# Shaping a minibinder against NapF

The starting design is a helical minibinder of 80 residues that sits against the ferredoxin-type protein NapF from Gammaproteobacteria.

Target sequence: MTENIDTNRRGFLSRLSKPVSSLTEQPEKTRRNAPRPPKAVDEALFLRLCDGCEECLCICPNRVIEVNDQTATLNLDYNECSLCDECTKVCASGALHSSQHSKINLRPDFSQSCNNYLQIDCQQCVLGCPQAAISVEDAERPVVNEEKCNGCGQCRSHCYLGAITMRFHS

Starting binder: GPSIDEYIREFEASEEEARIARELQRRVEEAVRRGEGAIEEIERLLDELIRKYGKRGFRNLVIVAWNYVMRVIAELEAQQ

Structure prediction before any mutation:
């Protein structure tokens, strides 16, 4: 019987009497401790590979990468990710890797200052989303398709009212 | 059982990376055959590989090894 206090540890024991099902035992993705640049590997591996070297921070054309707790994080409070992959190209450890889908663990959160909450038809965030993840119908509240959104923050940048905050989505 | 070659192709590992990755698979398979303590030994093998290669320009090797090992551990736990 094996046991591991790592929260990513795959079950302990439960070996006793348990039926085996390979389809239900796929490895689980590790929760993000912070929003990572778009092509970060799984968080458990990212934490082992990223040493805070700042190469990604230095190359980012929009200056949205910080190093916190010796690891790279995104801050989209003031600018967006243009999905350019420059950070991935300079990452020598492979903590950011070209094989990964561009996904950032940030999602738009709409405040009451949004024109659509006031029945004023506005499509700026819809037009500004390169993933076509946001829809608005007849001045209704914007709806985000969580499967399409990759967290780039471009919707926030297109909102002239400042009604969008990019909230961490672990 | 899972094949590391799937990950070698997926992550486009170099010939040198593939050689190292296949040696890891051999050692992992040996640990699985021993049974007792296999998961701990497999984790140790992965840690050793990451420590040795993780910041030395073998950027594809580590992601190959990681995904392979996670798949193996998941399958071992499913057999409980």
């Amino acid at each position: 019987m094996t046991e591991n206090i790592d929260t990513n540890r795959r079950g302990f024991l439960s070996r006793l009497s348990k039926p085996v099902s390979s389809l239900t035992e796929q490895p689980e993705k590790t929760r993000r401790n912070a929003p990572r640049p778009p092509k970060a590997v799984d968080e458990a591996l990212f934490l082992r590979l990223c040493d805070g070297c700042e190469e990604c921070l230095c190359i980012c054309p929009n200056r949205v990468i910080e190093v916190n707790d010796q690891t790279a994080t995104l801050n989209l409070d003031y600018n967006e990710c243009s999905l350019c992959d420059e950070c991935t190209k300079v990452c020598a450890s492979g903590a950011l890797h070209s094989s990964q889908h561009s996904k950032i663990n940030l999602r738009p959160d709409f405040s009451q200052s949004c024109n659509n909450y006031l029945q004023i038809d506005c499509q700026q965030c819809v037009l500004g989303c390169p993933q076509a993840a946001i829809s608005v119908e007849d001045a209704e509240r914007p709806v985000v398709n969580e499967e399409k959104c990759n967290g780039c923050g471009q919707c926030r940048s297109h909102c002239y009212l400042g009604a969008i905050t990019m909230r961490f989505h672990s | 059982g899972p094949s590391i070659d799937e990950y070698i192709r997926e992550f486009e590992a170099s010939e040198e990376e593939a050689r190292i990755a296949r040696e890891l698979q051999r050692r992992v398979e040996e640990a699985v055959r021993r049974g007792e303590g296999a998961i701990e030994e497999i984790e140790r093998l992965l840690d050793e590989l990451i420590r040795k290669y993780g910041k030395r320009g073998f950027r594809n090797l580590v992601i190959v090894a990681w995904n392979y090992v996670m798949r193996v551990i998941a399958e071992l736990e499913a057999q409980q």

From binder helix 3, Asp47 forms a salt bridge with target Arg48, and Ile50 lies against the same arginine. In the following loop, Lys55 meets target Leu49 and Asp51, while Arg59 hydrogen bonds to the backbone of target Cys91. Helix 4 sets Val62 against target Leu49, and Trp66 against target Ala44, Leu45 and Arg48. Binder Phe11, Asn60 and Ile63 gather around target His97.

All structures and effects described here are computed, not measured. Changes always refer to binder residues.

## 1. Ile63Glu/Gln79Ile

Predicted affinity falls sharply with Ile63Glu/Gln79Ile. Glu63 still touches target His97, but the binder shifts and its Trp66 leaves target Arg48. Position 79 has no steady contact in either form, so the likelier cause is a charge replacing a hydrophobic group within the interface.

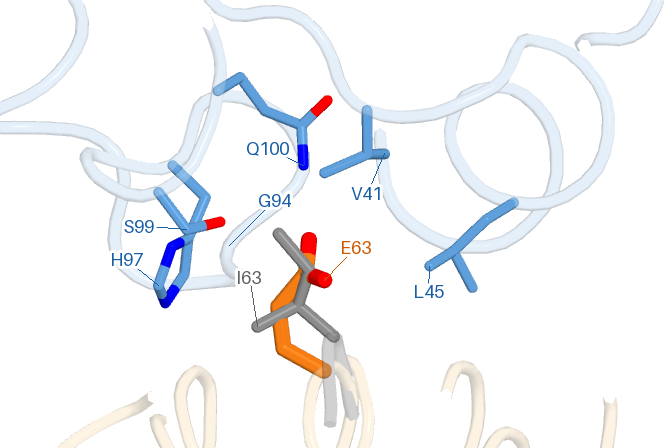
Ile63Glu near target Leu45 and His97, with the old side chain gray, the new one orange and target residues blue. These views use one predicted model apiece and draw its polar contacts as dashes; only those that persist from model to model count as bonds in the text.

## 2. Phe11Asp/Asn60Asp

The Phe11Asp/Asn60Asp mutant has weaker predicted binding than the start. Asp60 preserves the hydrogen bond to target His97, whereas Asp11, in helix 1, loses the ring's packing against target His97 and Ser99. That loss is a plausible cause, although the two changes are not separated.

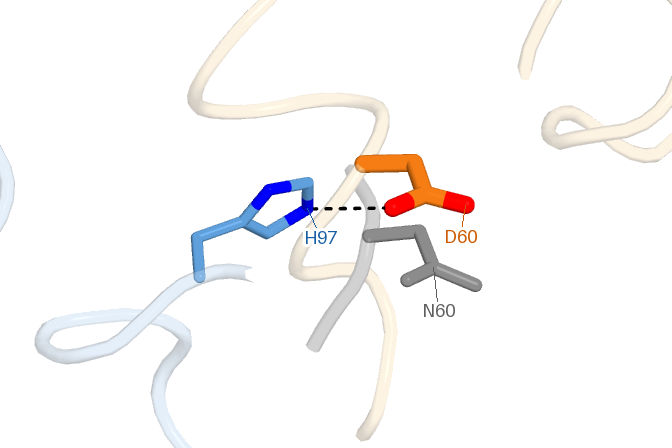
Asn60Asp beside target His97.

## 3. Arg59Lys/Ile63Lys

With Arg59Lys/Ile63Lys, predicted affinity falls. Lys59 trades the backbone of target Cys91 for that of Cys50 and touches Arg48. Lys63 leaves target His97 for Leu49 and a salt bridge with Asp51. The new partners apparently fail to compensate for the old ones.

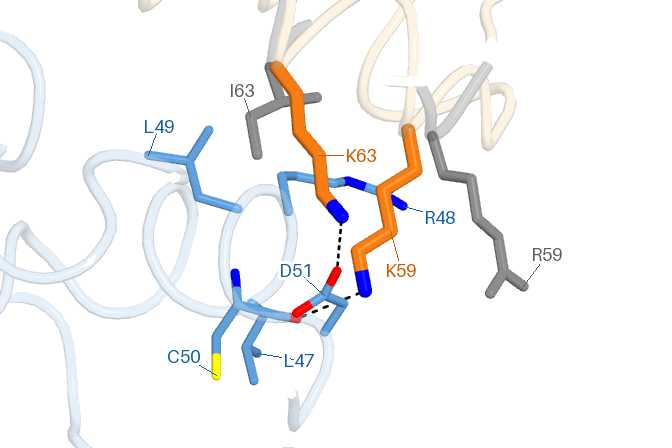
Arg59Lys/Ile63Lys near target Arg48 to Asp51, with the old binder laid onto the new pose.

## 4. Asn60Ser/Ile63Lys

Asn60Ser/Ile63Lys makes predicted binding far weaker. Both original residues contact target His97, and the mutant cannot be placed reliably, so its contacts are unknown. Every mutant with a charge at position 63 has fared poorly, suggesting a nonpolar preference, though each carries a second change.

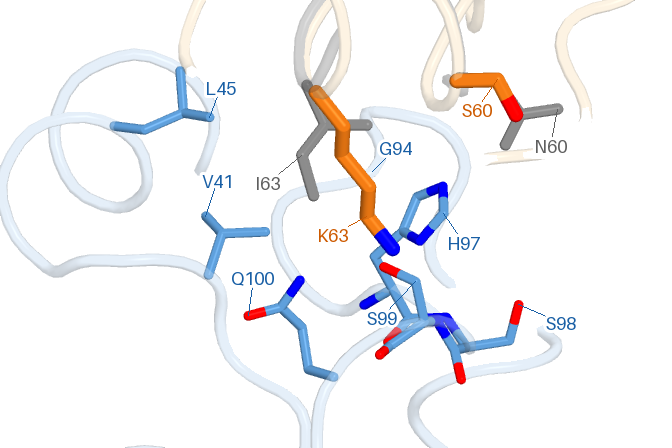
Asn60Ser/Ile63Lys laid onto the starting pose, near target Leu45 and His97.

## 5. Lys55Phe

The single change Lys55Phe lowers predicted affinity, leaving the start as the best design so far. The ring stays against target Asp51 but loses Leu49, and binder Trp66 parts from target Arg48. A flexible, positive side chain probably suits this acidic neighbor better.

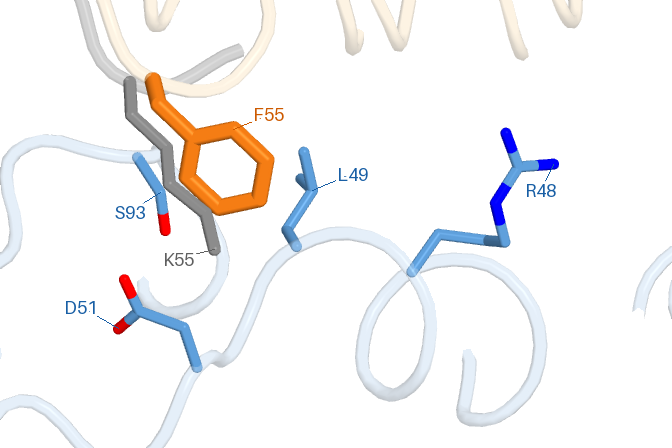
Lys55Phe near target Leu49 and Asp51.

## 6. Glu40Arg/Ile50Leu

Predicted affinity rises with Glu40Arg/Ile50Leu, and both changes are carried forward. Position 40 has no lasting contact before or after. Leu50 keeps target Arg48 and also reaches Leu45, so branching farther from the backbone may improve the hydrophobic fit. Binder Trp66 loses target Arg48 here too, which shows that this loss need not spoil a design.

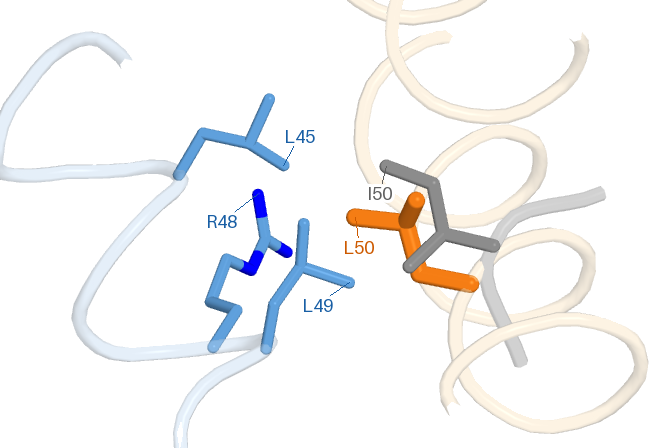
Ile50Leu beside target Leu45, Arg48 and Leu49.

## 7. Leu46Ile/Asp47Gln

Against the new best design, Leu46Ile/Asp47Gln weakens predicted binding. Position 46 gives up a marginal contact with target Arg48, and neutral Gln47 only grazes the arginine with which aspartate paired. The missing salt bridge probably matters most, and the return of binder Trp66 to that arginine does not offset the loss.

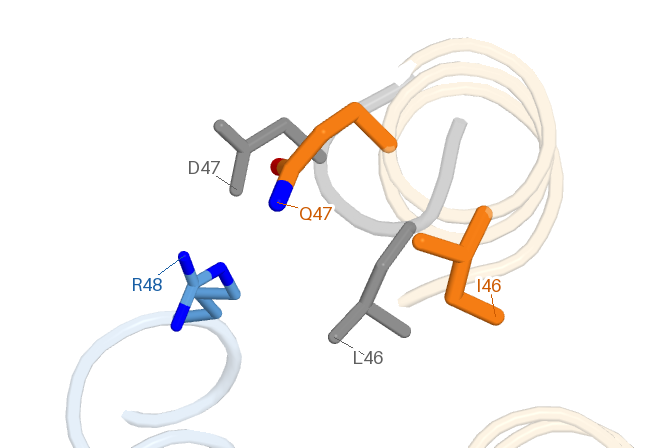
Leu46Ile/Asp47Gln beside target Arg48.

## 8. Phe11Trp

Phe11Trp reduces predicted affinity. In the best design so far, Phe11 rests against target Ser99. Tryptophan hydrogen bonds to that serine instead, and binder Arg59 gains contact with target Ala92. These contacts do not explain the decline, though the larger ring may fit less well.

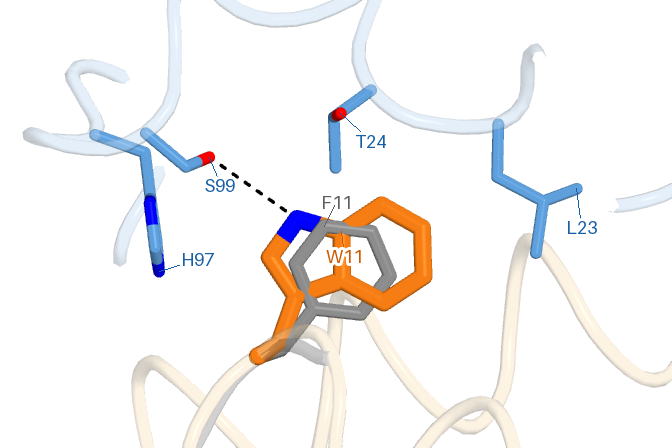
Phe11Trp near target His97 and Ser99, with the old binder laid onto the new pose.

## 9. Met70Phe

Predicted binding is weaker with Met70Phe. The methionine in helix 4 only brushes target Pro27, whereas phenylalanine settles against target Phe12, joined by binder Glu43 and Ile73. Added packing outside the main site thus need not help.

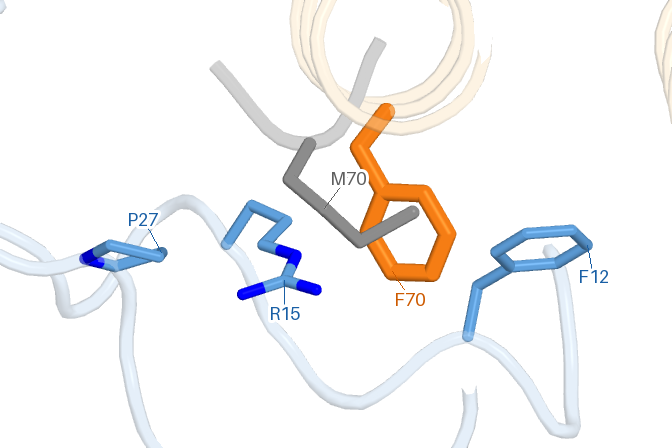
Met70Phe near target Phe12, Arg15 and Pro27.

## 10. Gly54Arg

Gly54Arg strengthens predicted binding and is kept. Glycine at the end of helix 3 scarcely reaches target Leu49; arginine lies against it and hydrogen bonds to its backbone. As the binder shifts, Lys55 forms a salt bridge with target Asp51, Arg59 bonds to the backbone of target Lys89, and Trp66 regains target Arg48. The benefit may therefore be partly indirect.

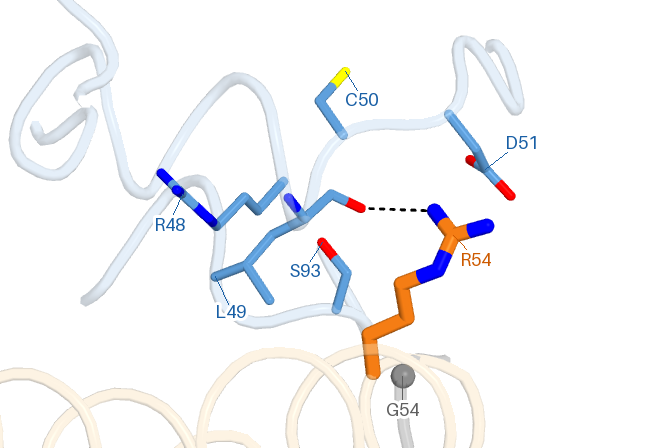
Gly54Arg near target Arg48, Leu49 and Asp51.

## 11. Glu43Val/Arg54Lys

Predicted affinity is about level with Glu43Val/Arg54Lys, which is not kept. Position 43 exchanges a hydrogen bond to target Ser14 for packing against Phe12. Lys54 still covers target Leu49 and bonds to the backbone at Arg48, while binder Lys55 loses its packing on target Asp51. Lysine seems able to do much of arginine's job.

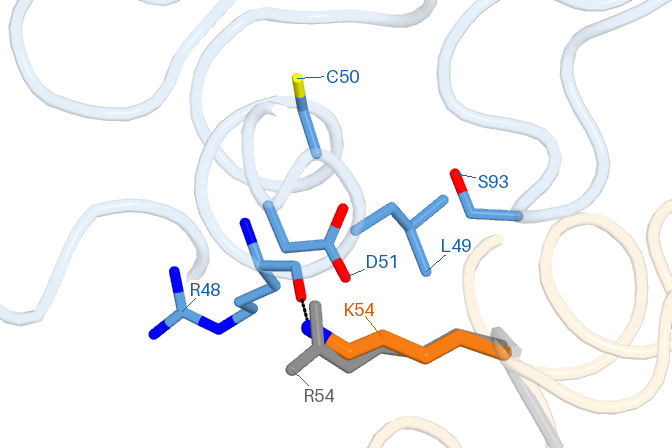
Arg54Lys near target Arg48, Leu49 and Asp51.

## 12. Ala74Val/Glu77Lys

Ala74Val/Glu77Lys leaves predicted binding much the same and is set aside. Valine firms up a faint contact with target Pro27, while position 77 loses a faint one with target Arg15. This end of helix 4 appears to contribute little.

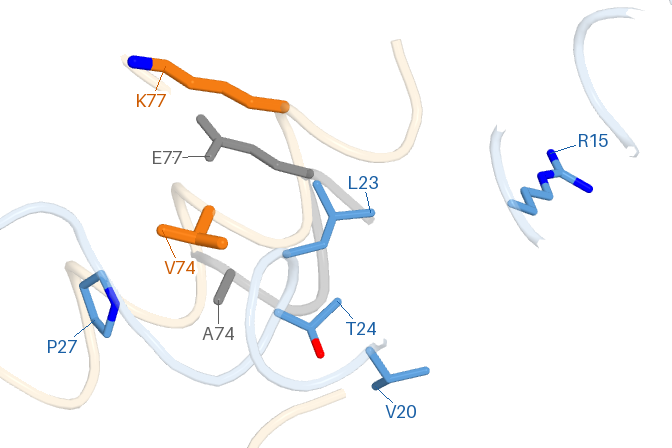
Ala74Val/Glu77Lys near target Arg15, Val20 and Pro27.

## 13. Phe11Tyr/Val62Gly

With Phe11Tyr/Val62Gly, predicted affinity rises, and this mutant becomes the best design so far. Tyr11 touches target His97 as well as Ser99, a polar pair that may suit a ring bearing a hydroxyl. Gly62 gives up most of valine's contact with target Leu49, perhaps letting the binder settle differently.

Binder Arg54 now reaches target Asp51, and Ile63 reaches target Leu45, although Lys55 loses its salt bridge and Arg59 a backbone bond to target Thr88. Neither change can be credited alone.

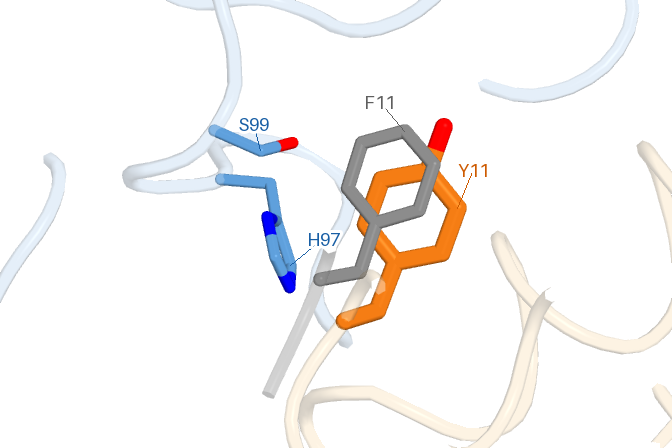
Phe11Tyr beside target His97 and Ser99.

## 14. Arg40His

Arg40His has little effect on predicted affinity, so arginine stays. Neither side chain engages the target steadily from this part of helix 3. This fits the idea that Leu50 supplied the gain in mutant 6, without proving it.

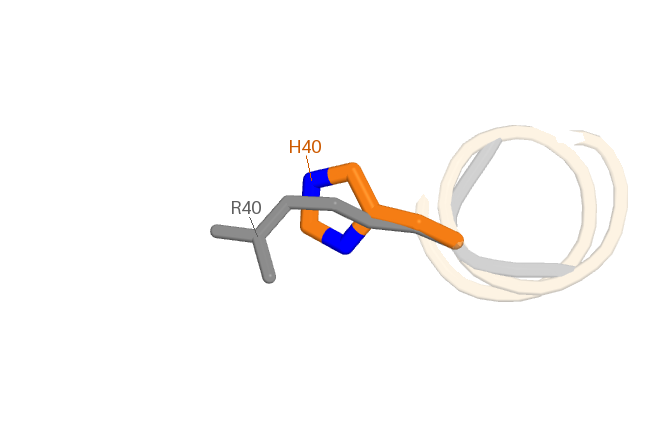
Arg40His, with the old binder laid onto the new pose and no target residue close enough to draw.

## 15. Met70Tyr

Predicted binding holds steady with Met70Tyr, and the change is dropped. Met70 now has no stable partner, whereas tyrosine meets target Leu13 and Ser17, and binder Ile73 also touches that leucine. Again, extra contact with the target's N-terminal region brings no advantage.

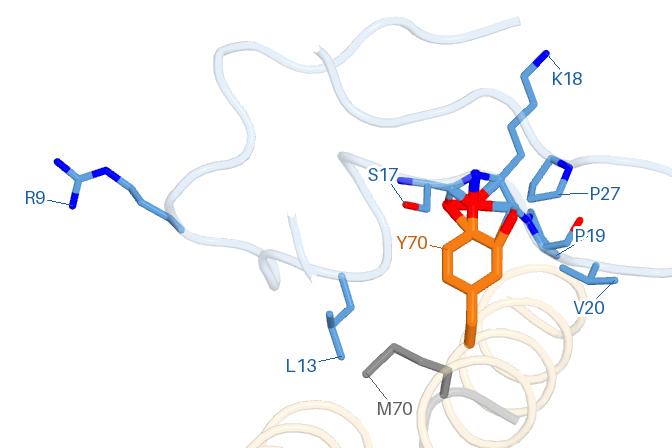
Met70Tyr near target Leu13 and Ser17.

## 16. Ile63Met

The Ile63Met mutant roughly matches the best design so far in predicted affinity and is not adopted. Methionine retains target His97 and exchanges Leu45 for Val41; elsewhere, binder Glu43 and Met70 pick up target Leu13 and Leu16. Tolerance of another hydrophobic residue supports a nonpolar preference at position 63.

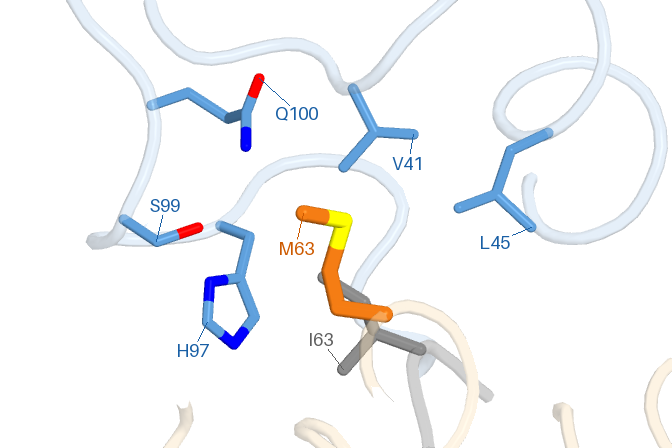
Ile63Met among target Val41, Leu45 and His97.

## 17. Arg54Lys/Gln80Lys

Arg54Lys/Gln80Lys gives essentially unchanged predicted binding and is not carried forward. Lys54 loses target Asp51 but preserves the packing on Leu49 and the backbone bond, which arginine now also makes at Arg48. Those shared contacts probably matter more. The terminal position 80 has no steady contact either way.

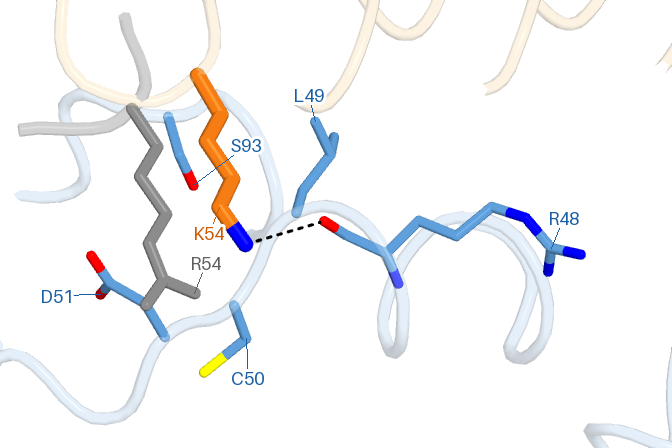
Arg54Lys beside target Arg48, Leu49 and Asp51.

## 18. Arg59Lys

Predicted affinity hardly moves with Arg59Lys, so arginine remains. Lysine keeps the backbone bond to target Lys89 and the contact with Ala92, but loses the bond to Cys91. This tolerance points toward Ile63Lys as the problem in mutant 3, although the surrounding design differs.

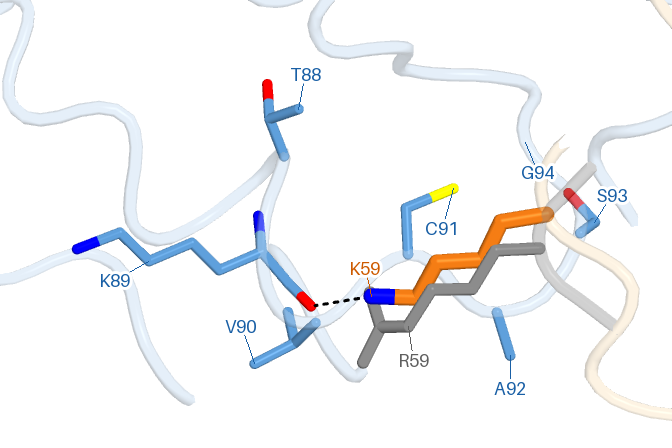
Arg59Lys near target Lys89, Cys91 and Ala92.

## The final design and what NapF asks of a binder

The best design overall is mutant 13, which carries Phe11Tyr/Glu40Arg/Ile50Leu/Gly54Arg/Val62Gly. Its predicted binding is far stronger than that of the start, and its interface is modelled with confidence.

Final binder: GPSIDEYIREYEASEEEARIARELQRRVEEAVRRGEGAIREIERLLDELLRKYRKRGFRNLGIVAWNYVMRVIAELEAQQ

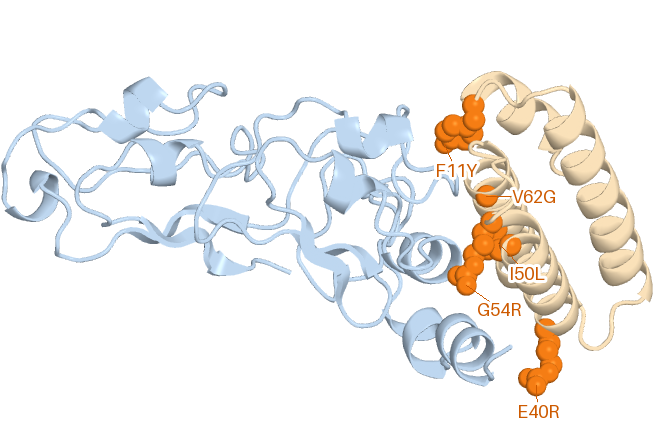
The final complex, with the target pale blue, the binder pale orange and side chains that differ from the start as orange spheres.

The predictions favor a binder that holds the target helix bearing Leu45, Arg48 and Leu49 together with the nearby loops. Against the helix, they favor an acidic residue at binder position 47 and hydrophobic packing from Leu50 and Trp66. Long, positive side chains suit positions 54 and 59, where they bond to the target backbone, and position 55, beside target Asp51. Around target His97, the favored set is tyrosine or phenylalanine at 11, a hydrogen bonding residue such as asparagine at 60, and isoleucine or methionine at 63. Glycine serves at 62, at least alongside Tyr11.

The predictions argue against tryptophan at 11 and phenylalanine at 55 or 70. On the evidence of paired changes, they also disfavor a charge at 63, aspartate at 11 and loss of the acid at 47. Extra packing against the target's N-terminal region earns no predicted gain.